The target is an ATP-binding protein from Streptomyces.

Target sequence: MPSSPDTLTYSLTLPAKPTSSRIARVATRAALQGHGLEDMADAVVQVVGELIACACRFTPGGEMYVSLRYREGALRVVLYDGHRRHEHPRLVEACDARRRVALRVLGCVVRECDGEWGFGEAREPGGGTRMWAVVPWRGARGYAGVE

Starting antibody Fv, with heavy chain (HC) and light chain (LC) each numbered sequentially: VH: QVQLVQSGAEVKKPGSSVKVSCKASGGSIREDYVSWVRQAPGQGLEWMGWIVQILGRKNYAQKFQGRVIITADESSNTAYMELNSLKSEDTAVYYCAKDDVPERGGRGKGETIYLDIWGQGTMVTVSS VL: DIVLTQTPLSLPVSLGDQASISCRSSQSLVSSNGNSLLHWYLQKPGQSPKLLIYKASNRASGVPDRFSGSGSGTDFTLKISRVEAEDLGVYFCSQKGLGARITFGAGTKLELK

Folding the sequences together gives this model.
Amino acid sequence: MPSSPDTLTYSLTLPAKPTSSRIARVATRAALQGHGLEDMADAVVQVVGELIACACRFTPGGEMYVSLRYREGALRVVLYDGHRRHEHPRLVEACDARRRVALRVLGCVVRECDGEWGFGEAREPGGGTRMWAVVPWRGARGYAGVE
Amino acid sequence: QVQLVQSGAEVKKPGSSVKVSCKASGGSIREDYVSWVRQAPGQGLEWMGWIVQILGRKNYAQKFQGRVIITADESSNTAYMELNSLKSEDTAVYYCAKDDVPERGGRGKGETIYLDIWGQGTMVTVSS
Amino acid sequence: DIVLTQTPLSLPVSLGDQASISCRSSQSLVSSNGNSLLHWYLQKPGQSPKLLIYKASNRASGVPDRFSGSGSGTDFTLKISRVEAEDLGVYFCSQKGLGARITFGAGTKLELK
Repeated sequence: MPSSPDTLTYSLTLPAKPTSSRIARVATRAALQGHGLEDMADAVVQVVGELIACACRFTPGGEMYVSLRYREGALRVVLYDGHRRHEHPRLVEACDARRRVALRVLGCVVRECDGEWGFGEAREPGGGTRMWAVVPWRGARGYAGVE
Repeated sequence: QVQLVQSGAEVKKPGSSVKVSCKASGGSIREDYVSWVRQAPGQGLEWMGWIVQILGRKNYAQKFQGRVIITADESSNTAYMELNSLKSEDTAVYYCAKDDVPERGGRGKGETIYLDIWGQGTMVTVSS
Repeated sequence: DIVLTQTPLSLPVSLGDQASISCRSSQSLVSSNGNSLLHWYLQKPGQSPKLLIYKASNRASGVPDRFSGSGSGTDFTLKISRVEAEDLGVYFCSQKGLGARITFGAGTKLELK
């Protein structure tokens, strides 16, 4: 009997490099399968990959923290990278614009799944950028063509 | 604002194929879900499928699975719908339509896909 | 596929009348954030369809406030408070919210008595 979906809580700390994407995608698929959520895998694995690709662009060689949590019919993916927000308003605006471009694919996947996504300043001391996506179970099954 | 301009009317014989084009101006459709919808004379709207180029994904209505091919060409900003093995009941106006993706500045937020912008329609007549 | 059933299929009116059109979905259209993912289109004679209402109750840009949408889950209503000549045509409900495929209702023809 697989674990209850609502017990899925999983996190990884990885260097921001391309090999980390493969590791995270494999781990994500395994975690979903182990909690009876394999029908979400196509959408969620792609979301994780897009977040990591963005982190690699903005914080190459740094560390990133990836968190997955399933609750009440939706999976939340959060990625923290070390990219500090610029203090000058024009630099902040330009950096955010570049990040929105880098996350275009994620935005499309999340929209197909009827989810939400965003990014902003991390609250932790030391700063950084928090990126997140909420992927509803029903939408992810539709993305995968199940049902 | 993006505009969708479709290729002209076509008259086809049963058993042949038709390929309708839908060229966008005023913005790229690379990130958009472009749908094809048809309407037989005096009938309702029938969704045929969509393509979203940036994801490399397509989806077809079950009724058209195996007969319809939807493609897009990024360099020409044009989507295409090809319908094979035409029958007289395929006589219809064929529309392309897309959502208008409003996300530009702030945090992204998922929106359902709805058909905000429509092409002018392409009449395809299938007769012997 | 999610089936949308519209009633009535034909709605004769006089100008100035209130009109009400129903759309019922075979499955709930409520998303995880509480939105109802049902949309309304108007197709005037000889024209392409035009979006009127998105997400059950939100008017599209340029749509007069005599149009209102309501409902949640499986049952939805489009109302026109005072029908004008420009409102005549066929109204379609449509959905894409819980799967990859879009479906339409059969349409309701709003026409003069």

All structures and binding outcomes described here come from calculation, and none has been measured.

## Variant 1: HC G108Y

HC G108, in CDR-H3, only grazes target W117 and G118. With tyrosine in its place, the variant comes out far behind the starting design in the prediction. No reliable pose emerges, so the cause is uncertain, though a large ring may be hard to accommodate in this glycine-rich loop.

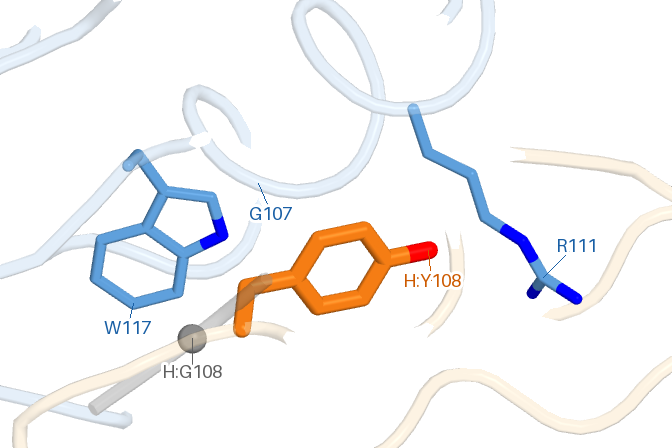
HC G108Y near target G107, R111 and W117, with the old side chain gray, the new one orange and target residues blue. Only one of the repeated predictions is pictured each time, with dashes for its possible hydrogen bonds; the text goes by what most predictions agree on, which may be fewer bonds.

## Variant 2: HC K109G + HC T112S + LC V30L + LC A100N

In CDR-H3, HC K109 packs against target E116 and HC T112 brushes target D114. LC V30, in CDR-L1, has no stable target contact, while LC A100, in CDR-L3, lightly touches target E112 and G142.

The predicted effect is positive, and all four edits enter the working design. LC N100 packs against both target residues and hydrogen-bonds to E112 and the G142 backbone. HC G109 only skims target G115 to W117, and the other two positions change little. The asparagine's amide offers a plausible explanation, but no edit is tested alone.

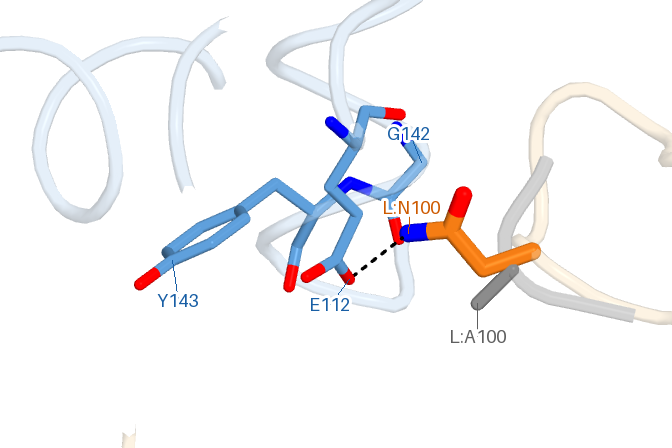
LC A100N beside target E112, G142 and Y143.

## Variant 3: HC G105E

HC G105, in CDR-H3, makes glancing contact with target R100. The calculation finds essentially no difference with glutamate, and the working design stands. Although the charges are complementary, HC E105 remains in loose contact with the arginine and forms no salt bridge.

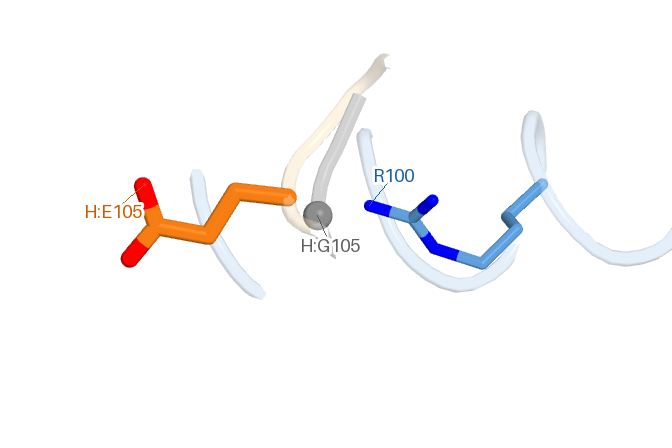
HC G105E near target R100.

## Variant 4: HC G105E + LC K96R + LC L98I + LC G99S

The glutamate near target R100 returns with three CDR-L3 edits. LC K96 forms a salt bridge with target D114 and a hydrogen bond to the E112 backbone. LC L98 rests against target R138, and LC G99 grazes target G142.

This combination is strongly disfavored by the calculation and yields no dependable pose. Since HC G105E alone is neutral, suspicion falls on the LC edits. They look conservative, but together they may alter a loop shape that has to fit closely.

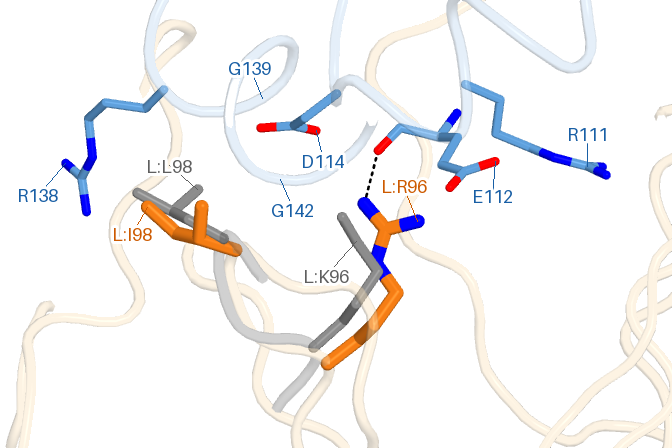
LC L98I and LC K96R with target R111, E112, D114, R138, G139 and G142.

## Variant 5: LC L98K

This edit replaces only the leucine lying against target R138. Its predicted effect is strongly negative, and the complex cannot be modelled with confidence. Leucine can cover the hydrocarbon part of an arginine, whereas lysine probably brings an unwelcome positive charge next to it.

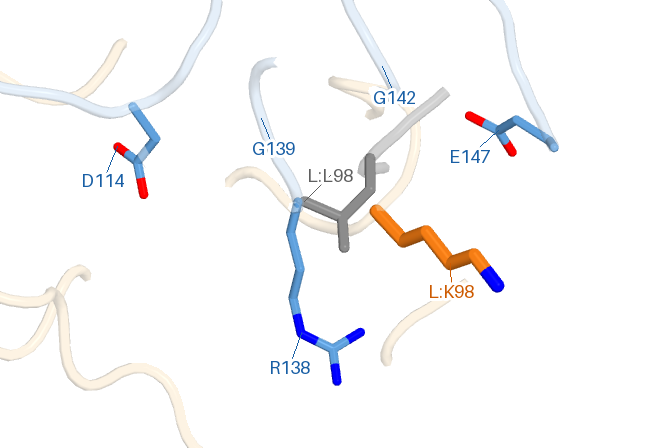
LC L98K among target D114, R138, G139, G142 and E147.

## Variant 6: HC D99E

HC D99, at the base of CDR-H3, forms a salt bridge with target R111. Lengthening it by one carbon puts the variant behind in the prediction.

HC E99 holds no steady target contact. The LC shifts too: L37 leaves target D114, K96 loses its bond to the target E112 backbone, and L98 moves from target R138 to G142. The salt bridge apparently depends on reach as well as charge.

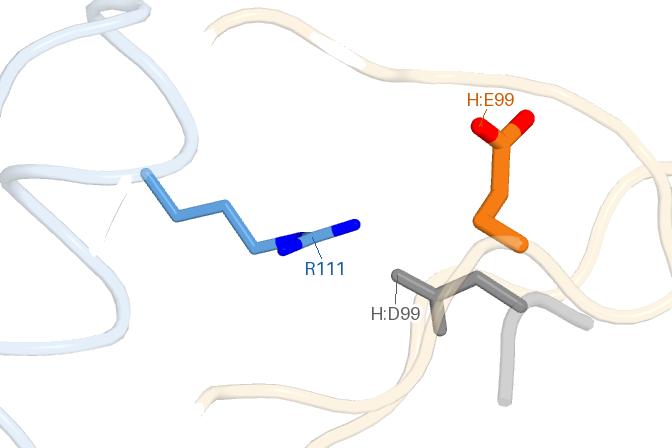
HC D99E next to target R111.

## Variant 7: HC L55D

HC L55, in CDR-H2, sits against C108 and V109 on a target helix. The calculation heavily disfavors aspartate here and gives no trustworthy pose. A carboxylate is costly to pull out of water, and this nonpolar patch likely offers nothing in return.

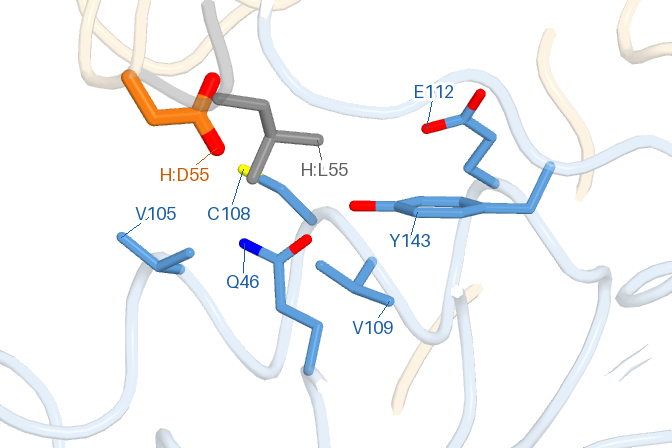
HC L55D facing target Q46, V105, C108, V109, E112 and Y143.

## Variant 8: HC G105S + HC G106A + HC G108P + LC S28I

HC G106 and G108 make backbone-to-backbone hydrogen bonds with target strand residues F119 and W117, respectively. HC G105 just reaches target R100, and LC S28, in CDR-L1, just reaches target R138.

The variant falls far behind in the prediction, without a convincing pose. Replacing three glycines restricts the loop, and proline lacks a backbone NH, so pairing with the strand may suffer. The individual effects cannot be separated.

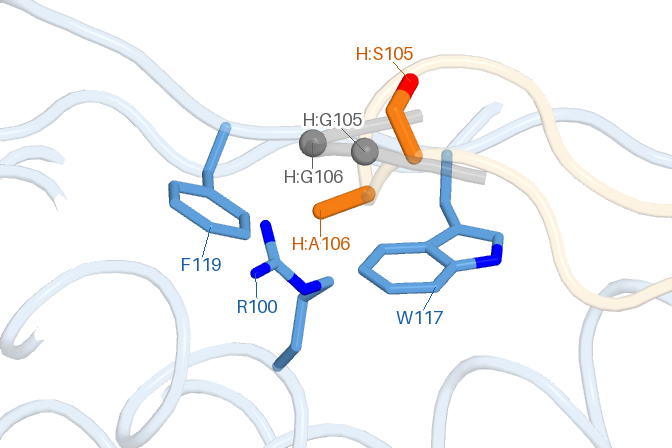
HC G106A and HC G105S near target R100, W117 and F119.

## Variant 9: HC E111R

HC E111, in CDR-H3, lies in loose contact with target R111 and D114. Reversing its charge comes out ahead in the prediction, and the edit joins the working design.

The new arginine only grazes target R111, itself positive, so the contacts do not explain the gain. Removing a negative charge near target D114 may contribute.

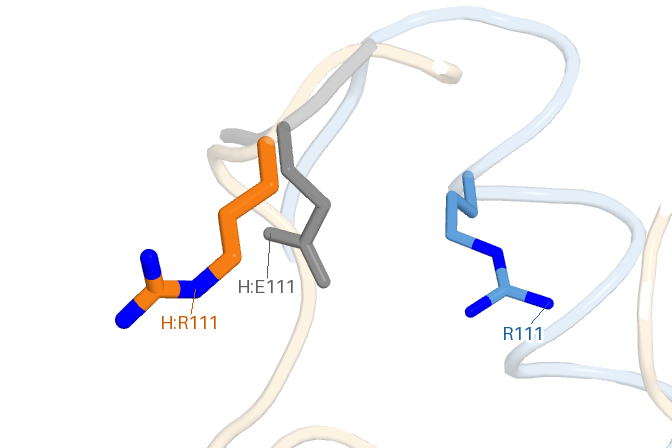
HC E111R beside target R111.

## Variant 10: HC E31D + HC G108Y + HC S112T + LC N100S

HC E31, in CDR-H1, packs against target R104 and forms a salt bridge with it, while its backbone bonds to target R111. HC G108 pairs with the target W117 backbone, HC S112 brushes target D114, and LC N100 bonds to target E112 and G142.

The predicted effect is large and negative. HC D31 keeps the polar contacts but loses the packing, and LC S100 loses both hydrogen bonds. HC Y33 also gives up its bond to the target C108 backbone.

There are new contacts: HC Y108 engages target R100 and W117, HC D32 pairs with target R111, and HC R107 meets target W132. These seem not to make up for the losses, though no single edit can be blamed.

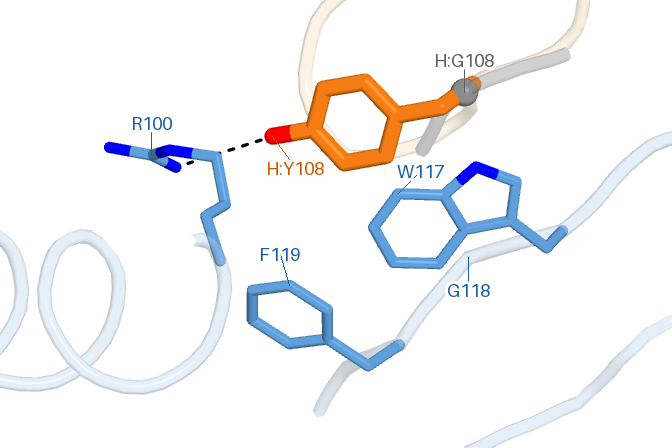
HC G108Y with target R100, W117, G118 and F119.

## Variant 11: HC G108Y

The glycine paired with the target W117 backbone now becomes tyrosine with no accompanying edits. The calculation disfavors it, though less severely than in the previous combination.

Tyrosine keeps the backbone bond, packs against target R100 and W117, and hydrogen-bonds to R100. HC E31 also gains contact with target C108. However, HC Y33 loses its bond to target C108 and HC G105 its bond to target R100. The ring may gain its contacts by displacing other parts of the interface.

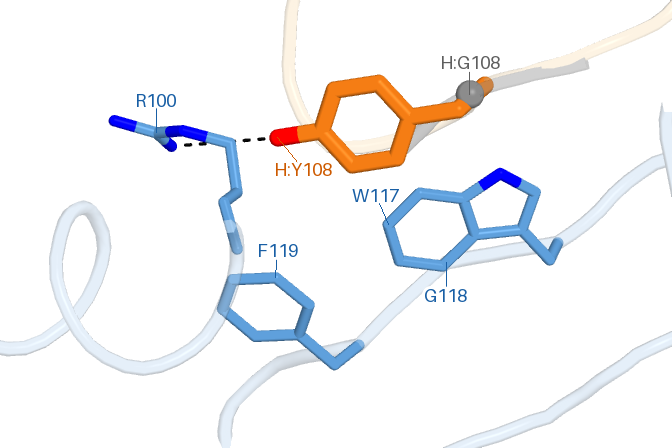
HC G108Y alone, near target R100, W117, G118 and F119.

## Variant 12: HC Y33D + HC L55Y + HC R57W + LC N100K

HC Y33, in CDR-H1, packs against target R111 and E112 and hydrogen-bonds to E112 and the C108 backbone. HC L55 covers target C108 and V109. HC R57, in CDR-H2, forms a salt bridge with target E112 and both packs against and bonds to Y143. LC N100 holds target E112 and G142.

In the prediction this variant comes out far behind, with no credible pose. Three partners of target E112 change at once, one to a like charge, which probably dismantles the network around it.

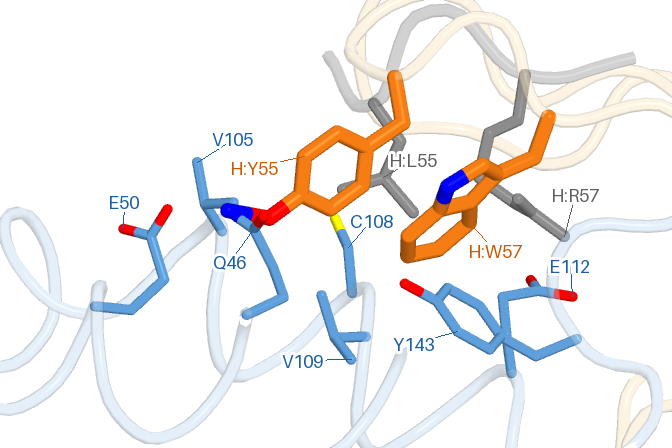
HC L55Y and HC R57W with target Q46, E50, V105, C108, V109, E112 and Y143.

## Variant 13: HC Y33F

This edit removes just the hydroxyl from the tyrosine that bonds to target E112 and the C108 backbone. It is strongly favored by the calculation and is carried into the working design.

HC F33 still packs against target R111 and E112, but both hydrogen bonds disappear. So do the backbone bonds from HC G105, G106 and G108 to target R100, F119 and W117. These losses do not explain the gain. One possibility is that burying the hydroxyl costs more than its bonds repay.

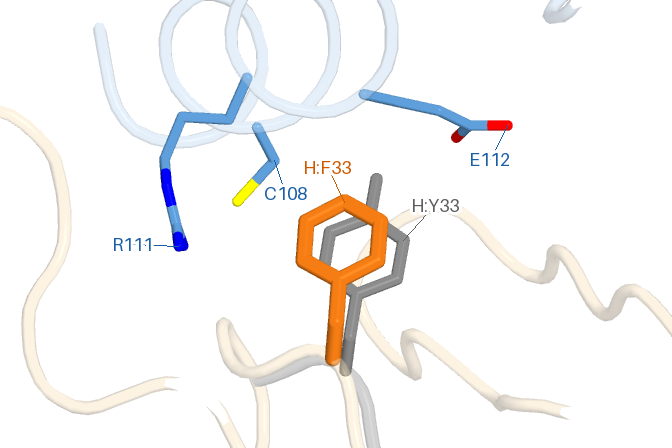
HC Y33F against target C108, R111 and E112.

## Variant 14: HC G108Q

HC G108 now only skims target W117. The predicted effect of glutamine is neutral, and the edit is not kept. HC Q108 packs against target W132, and the HC R111 backbone gains a hydrogen bond to target R111. The position can evidently hold a flexible side chain, but these contacts bring no clear benefit.

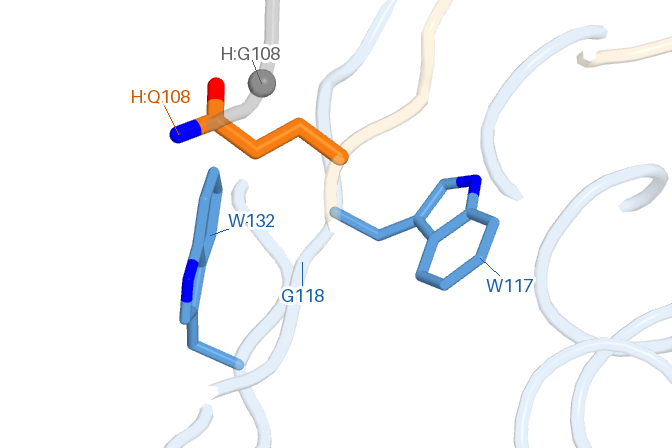
HC G108Q near target W117, G118 and W132, with the old binder laid onto the new pose.

## The resulting design

The best design is variant 13, which comes out far ahead of the start in the prediction and has a confidently modelled interface. It carries HC Y33F + HC K109G + HC E111R + HC T112S + LC V30L + LC A100N.

Final sequence: VH: QVQLVQSGAEVKKPGSSVKVSCKASGGSIREDFVSWVRQAPGQGLEWMGWIVQILGRKNYAQKFQGRVIITADESSNTAYMELNSLKSEDTAVYYCAKDDVPERGGRGGGRSIYLDIWGQGTMVTVSS VL: DIVLTQTPLSLPVSLGDQASISCRSSQSLLSSNGNSLLHWYLQKPGQSPKLLIYKASNRASGVPDRFSGSGSGTDFTLKISRVEAEDLGVYFCSQKGLGNRITFGAGTKLELK

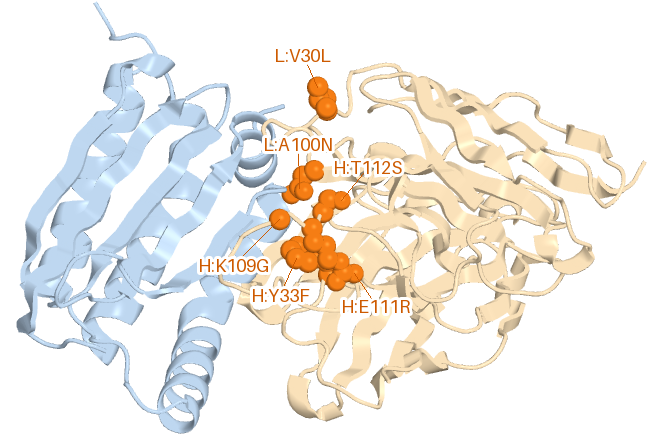
The whole final complex, with the target pale blue, the binder pale orange and side chains that differ from the start as orange spheres.

## What this target wants

The predictions favor a binder centered on the target helix from R104 to E112. Its nonpolar face suits HC I54 and L55, and phenylalanine is preferred to tyrosine at HC 33, against target R111 and E112.

Around this core, the favored design pairs HC E31 with target R104 and the short HC D99 with target R111. Target E112 takes hydrogen-bond donors from HC R57, LC N100 and LC K96, and that lysine also pairs with target D114. LC L98 supplies an uncharged surface for target R138. Arginine is favored over glutamate at HC 111, for reasons that remain unclear.

The calculations argue against aspartate at HC 55, lysine at LC 98, glutamate at HC 99 and tyrosine at HC 108. They also disfavor changing several CDR-H3 glycines, CDR-L3 residues or partners of target E112 at once. Extra contacts from the glycine-rich part of CDR-H3 bring no predicted gain in these variants, so the fit around the helix deserves priority.